The target is a bacterial purine nucleoside phosphorylase.

Target sequence: MERILVSACLMGRKVRYDGGAKTSSDAWLAGWREEGRLVPFCPEVSGGLPVPRPAAEIEGGAGGAAVLAGAARVLATDGSDVTAEFLAGARGALAVARAHGIRMAVLKEGSPSCGALAVYDGTFQGRKLPGQGVTTALLEQHGIRVFSEEQVPEAAGYLRTLET

Starting antibody Fv, with each chain numbered sequentially from its first residue: VH: QVQLQQSGPGLVKPSGTLSLTCAVSGASISSVALWSWVRQSPGRGLEWIGGIWHDGFAEYSPSLKSRVTMSVDQPKNQFSLHLTSVTAADTAVYYCARTDRGKDYWGQGTLVTVSS VL: DIQLTQSPSSLSVSVGDRVTITCRASQAIYNNLAWYQQKPGKAPKLLLYAASKLASGVPSRFSGSGSGTDFTLTISSLQPEDFATYYCQHFYYGQFFGGGTKVEIK

All structures and binding effects described here are predicted by computation, and none has been measured.

## Light-chain Tyr93 to tryptophan

Light-chain Tyr93, in CDR-L3, lies against the target's Glu140 and Gln141 and hydrogen-bonds to Glu140. Would a variant with tryptophan in its place be predicted to bind less well than the parent, the best design so far?

Yes, much less well. Tryptophan touches both residues but loses the hydrogen bond, which suggests that the tyrosine hydroxyl matters here.

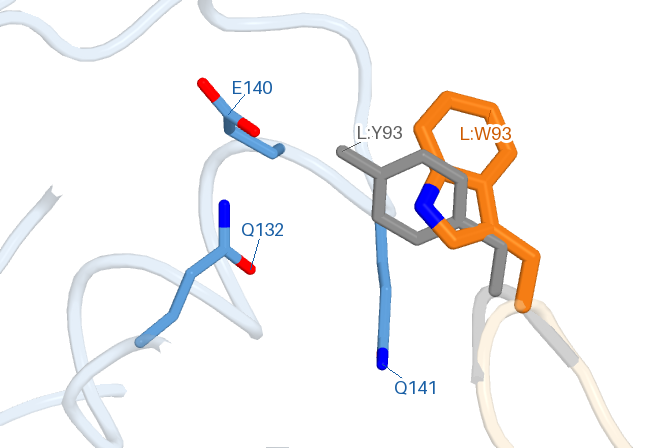
Tryptophan in place of light-chain Tyr93 near target Gln132, Glu140 and Gln141, with the old side chain gray, the new one orange and target residues blue. These views use one predicted model apiece and draw its polar contacts as dashes; only those that persist from model to model count as bonds in the text.

## Light-chain Tyr30 to arginine

Light-chain Tyr30, in CDR-L1, rests on the target's Pro130 and Gly131. True or false: arginine in its place changes predicted binding very little?

False; it deteriorates sharply. Arginine cannot be placed reliably in the model. A flexible, charged side chain is probably a poor substitute for a flat ring over proline and glycine.

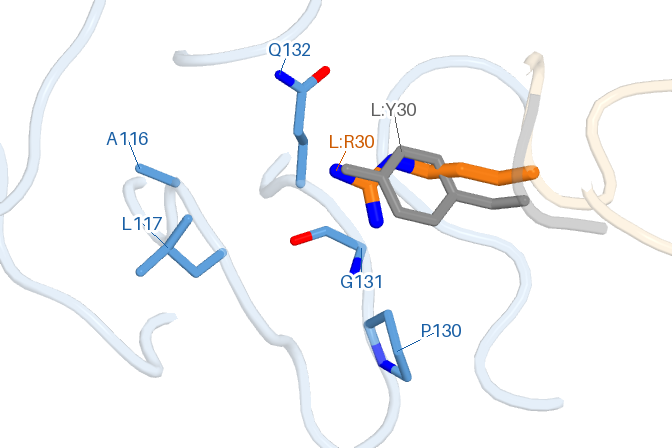
Arginine in place of light-chain Tyr30, with target Pro130, Gly131 and Gln132.

## Light-chain Tyr92 to leucine

Light-chain Tyr92, in CDR-L3, contacts the target's Ala65 and Gln132 and hydrogen-bonds to the latter. Does leucine in its place enhance predicted binding?

Yes, and this variant becomes the parent. Leucine only grazes those residues, but light-chain Phe91 now reaches Ala65, and light-chain Tyr93 gains a hydrogen bond to Gln132. The smaller side chain may let its neighbors settle against the target.

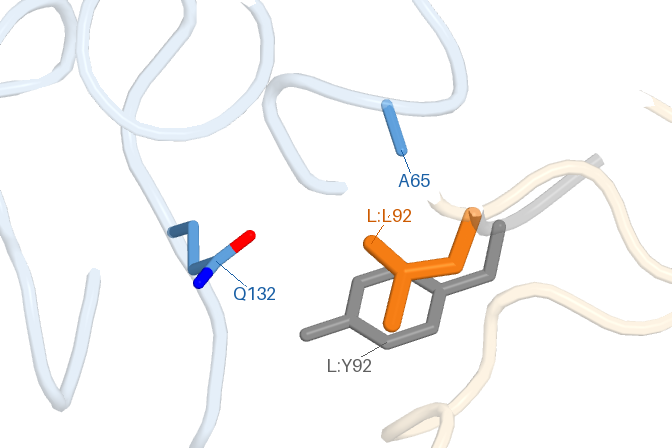
Leucine in place of light-chain Tyr92, with target Ala65 and Gln132.

## Heavy-chain Leu34 to serine

Heavy-chain Leu34, in CDR-H1, sits against the target's Ala69, at the end of a short helix. Does serine in its place weaken or strengthen the modelled grip?

It weakens it greatly. Serine hardly reaches the target's Ala69 and Gly70, and is probably too small and polar to fill this spot.

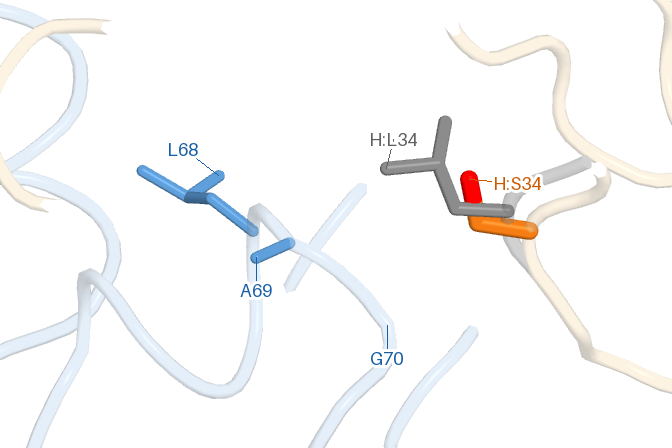
Serine in place of heavy-chain Leu34, with target Leu68, Ala69 and Gly70.

## Heavy-chain Glu59 to histidine

Heavy-chain Glu59, in CDR-H2, hydrogen-bonds to the target's Gln141 and His142. Is predicted binding enhanced by histidine in its place?

No, it is much diminished. Histidine loses both bonds and only brushes the target's Leu68 and Leu138. Elsewhere, the target's Arg73 gains a salt bridge with heavy-chain Asp100 but also comes near the like charge of heavy-chain Arg98. Losing a carboxylate that accepts two hydrogen bonds is the likely main cost.

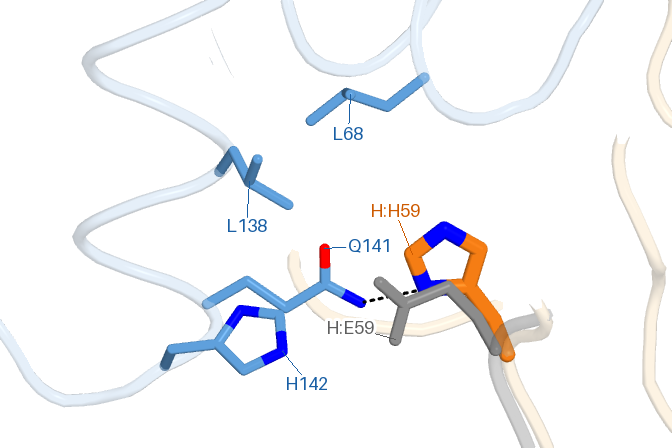
Histidine in place of heavy-chain Glu59, with target Leu68, Leu138, Gln141 and His142.

## Heavy-chain Phe57 to tyrosine

Heavy-chain Phe57, in CDR-H2, lies against Arg91 on a target helix. Would tyrosine in its place be expected to bind less well than the parent?

No, it is predicted to bind better, and the mutation is kept. Tyrosine meets the same arginine and adds no hydrogen bond to the target, so the contacts do not explain the gain.

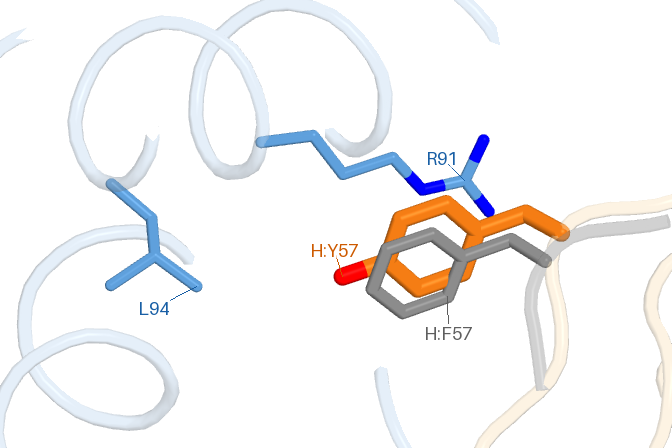
Tyrosine in place of heavy-chain Phe57, with target Arg91 and Leu94.

## Light-chain Leu92 to phenylalanine

Light-chain Leu92 makes only glancing contact with the target's Ala65 and Gln132. True or false: phenylalanine in its place leaves computed binding much the same?

False; it deteriorates, so leucine stays. Phenylalanine makes fuller contact with both residues, but light-chain Tyr93 loses its hydrogen bond to Gln132. That bond is also absent with tyrosine at 92, suggesting that a ring here gets in its way.

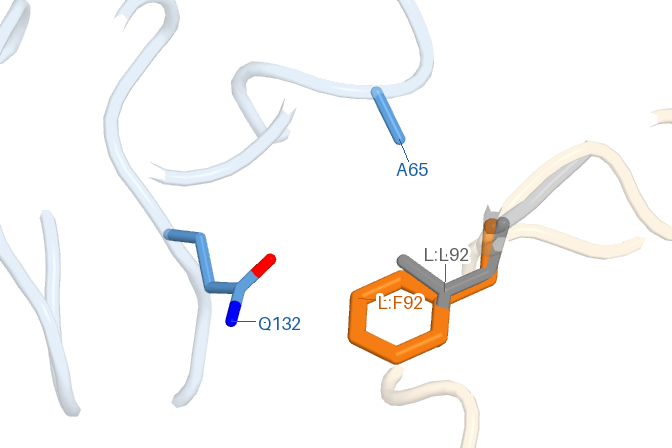
Phenylalanine in place of light-chain Leu92, with target Ala65 and Gln132.

## Light-chain Tyr30 to leucine

In the current parent, light-chain Tyr30 covers the target's Pro130, Gly131 and Gln132. Does leucine in its place improve predicted binding?

No, it reduces it. Leucine keeps Pro130 and Gly131 but misses Gln132, and light-chain Asn31 loses its hydrogen bond to the backbone of target Gly61. A nonpolar side chain seems to replace only part of what the ring provides.

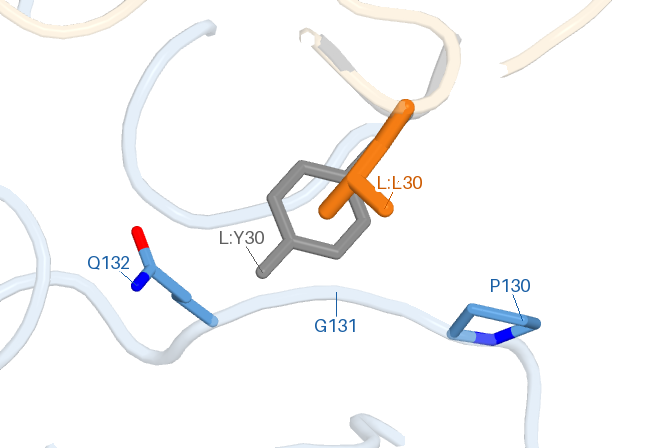
Leucine in place of light-chain Tyr30, with target Pro130, Gly131 and Gln132.

## Light-chain Tyr30 to glutamine

The parent still has light-chain Tyr30 across the target's Pro130, Gly131 and Gln132. Does glutamine in its place loosen or tighten the predicted hold?

It loosens it considerably. Glutamine touches only Gly131, and heavy-chain Arg101 loses a salt bridge with the target's Glu59. With arginine and leucine, this suggests a patch that favors a broad ring and tolerates flexible polar side chains least.

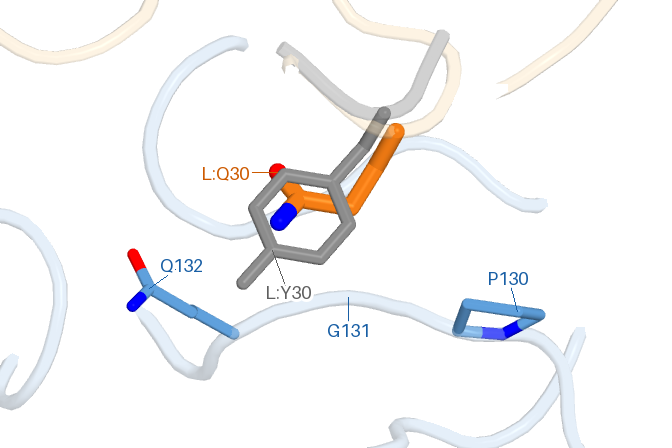
Glutamine in place of light-chain Tyr30, with target Pro130, Gly131 and Gln132.

## Heavy-chain Tyr57 to aspartate

Heavy-chain Tyr57 leans on the target's Arg91. Is modelled binding enhanced by aspartate in its place?

No, it falls steeply. Aspartate still touches Arg91 and forms salt bridges with it and with target Arg98, but the binder shifts. Heavy-chain Val32 trades the target's Thr83 for Leu87 and Ala88, and heavy-chain Thr99 reaches target Gly70. Heavy-chain Leu34 and Trp53 lose target Ala69 and Gly70, respectively. The salt bridges apparently cannot repay the missing ring and disturbed packing.

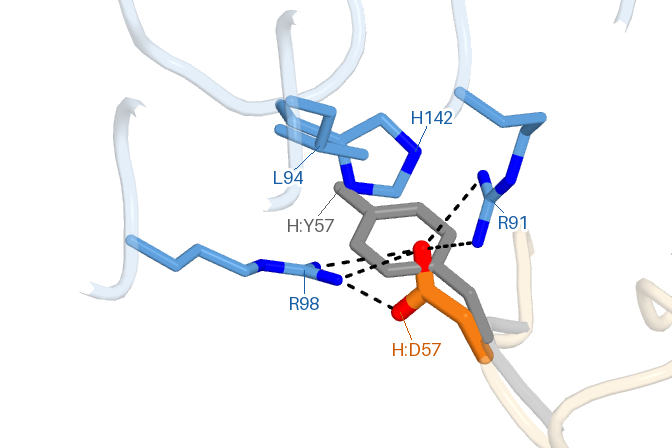
Aspartate in place of heavy-chain Tyr57, with the old binder laid onto the new pose and target Arg91, Leu94, Arg98 and His142.

## Heavy-chain Tyr57 to tryptophan

The parent retains heavy-chain Tyr57 against the target's Arg91. Would tryptophan in its place be predicted to bind less well?

No, about as well, and tyrosine stays. Tryptophan keeps the Arg91 contact. Both rings are more electron-rich than phenylalanine's, which may suit the positively charged arginine.

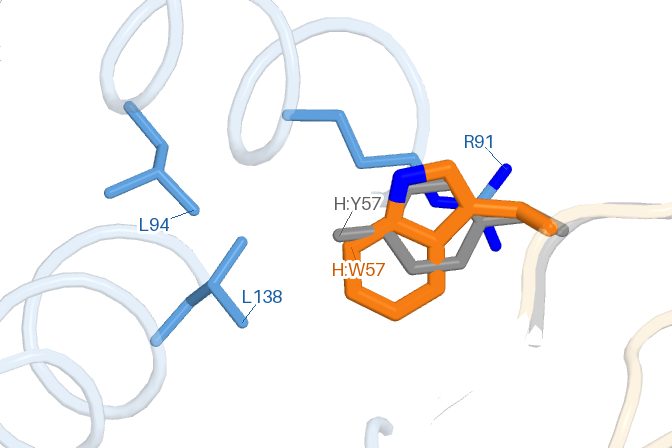
Tryptophan in place of heavy-chain Tyr57, with target Arg91, Leu94 and Leu138.

## Heavy-chain Trp53 to glutamate

Heavy-chain Trp53, in CDR-H2, nestles against the target's Leu68, Gly70 and Leu87. True or false: glutamate in its place makes little difference to predicted binding?

False; it becomes far worse. The model leaves the glutamate's position uncertain. Swapping a large ring for a charge between two leucines probably sacrifices important hydrophobic contact.

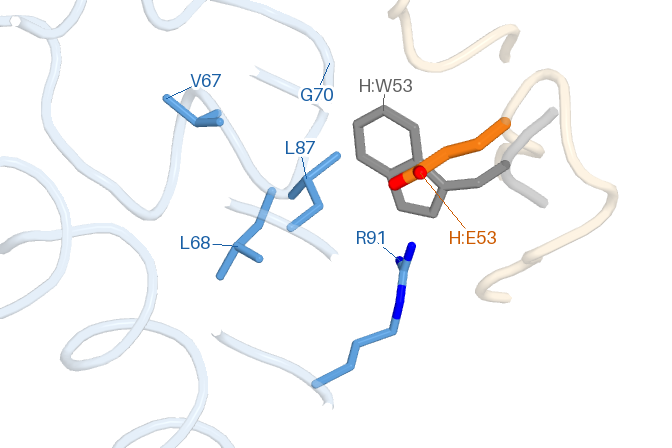
Glutamate in place of heavy-chain Trp53, with target Val67, Leu68, Gly70, Leu87 and Arg91.

## Heavy-chain Leu34 to isoleucine

Heavy-chain Leu34 contacts the target's Ala69. Does isoleucine in its place enhance computed binding?

No, it is essentially unaltered, and leucine is retained. Isoleucine just skims the target's Leu68, Ala69 and Gly70. Serine's contacts are similarly light, so the difference between them may lie in hydrophobic bulk, perhaps supporting nearby binder residues.

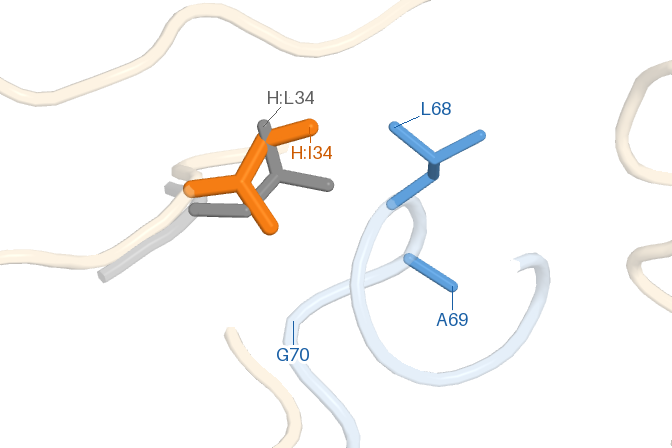
Isoleucine in place of heavy-chain Leu34, with target Leu68, Ala69 and Gly70.

## Light-chain Ala50 to tyrosine

Light-chain Ala50, in CDR-L2, has no consistent contact with the target. Does tyrosine in its place weaken or strengthen the predicted grip?

It strengthens it, and the mutation is kept. Tyrosine lies against the target's Gly60 and Ala62 and hydrogen-bonds to the backbone of Ala71. These small loop residues probably leave room for a ring and expose backbone to its hydroxyl.

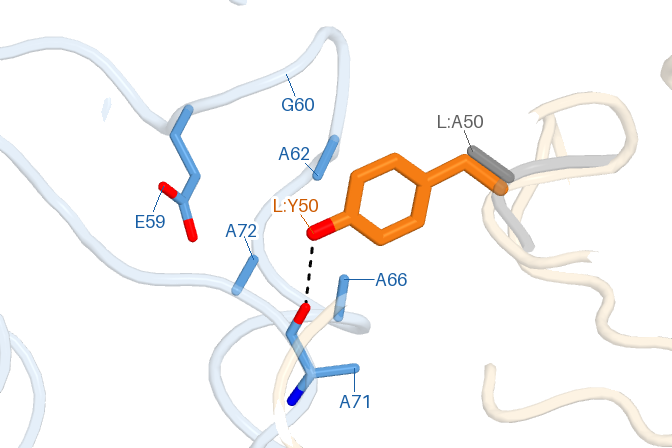
Tyrosine in place of light-chain Ala50, with target Gly60, Ala62 and Ala71.

## What the predictions favor

The best design carries leucine in place of light-chain Tyr92, tyrosine in place of heavy-chain Phe57 and tyrosine in place of light-chain Ala50. It is predicted to bind far better than the starting antibody, with a confidently modelled interface.

Final sequence: VH: QVQLQQSGPGLVKPSGTLSLTCAVSGASISSVALWSWVRQSPGRGLEWIGGIWHDGYAEYSPSLKSRVTMSVDQPKNQFSLHLTSVTAADTAVYYCARTDRGKDYWGQGTLVTVSS VL: DIQLTQSPSSLSVSVGDRVTITCRASQAIYNNLAWYQQKPGKAPKLLLYYASKLASGVPSRFSGSGSGTDFTLTISSLQPEDFATYYCQHFLYGQFFGGGTKVEIK

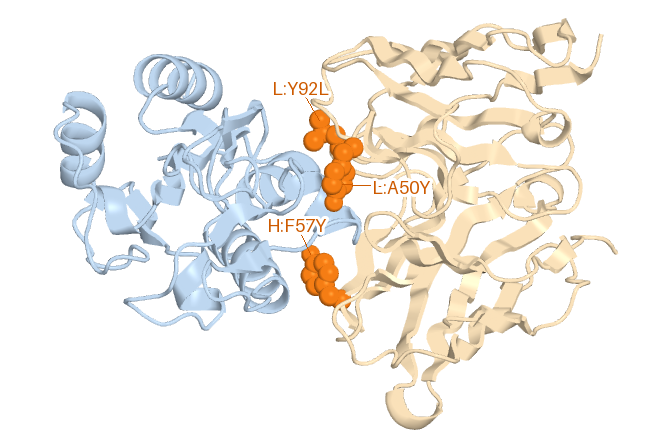
The whole final complex, with the target pale blue, the binder pale orange and side chains that differ from the start as orange spheres.

On the heavy chain, the predictions favor tryptophan at 53 against the target's Leu68 and Leu87, tyrosine or tryptophan at 57 against Arg91, and leucine or isoleucine at 34 beside Ala69. Glutamate at 59 suits the target's Gln141 and His142.

On the light chain, they favor three tyrosines: 30 over the target's Pro130 to Gln132, 50 against the loop around Gly60, and 93 beside Gln132, Glu140 and Gln141. At 92, leucine is preferred to a ring.

The predictions argue against replacing these rings with charged or flexible polar side chains, even to gain salt bridges. They also disfavor serine at heavy-chain 34 and mutations that give up the hydrogen bonds of heavy-chain Glu59 or light-chain Tyr93.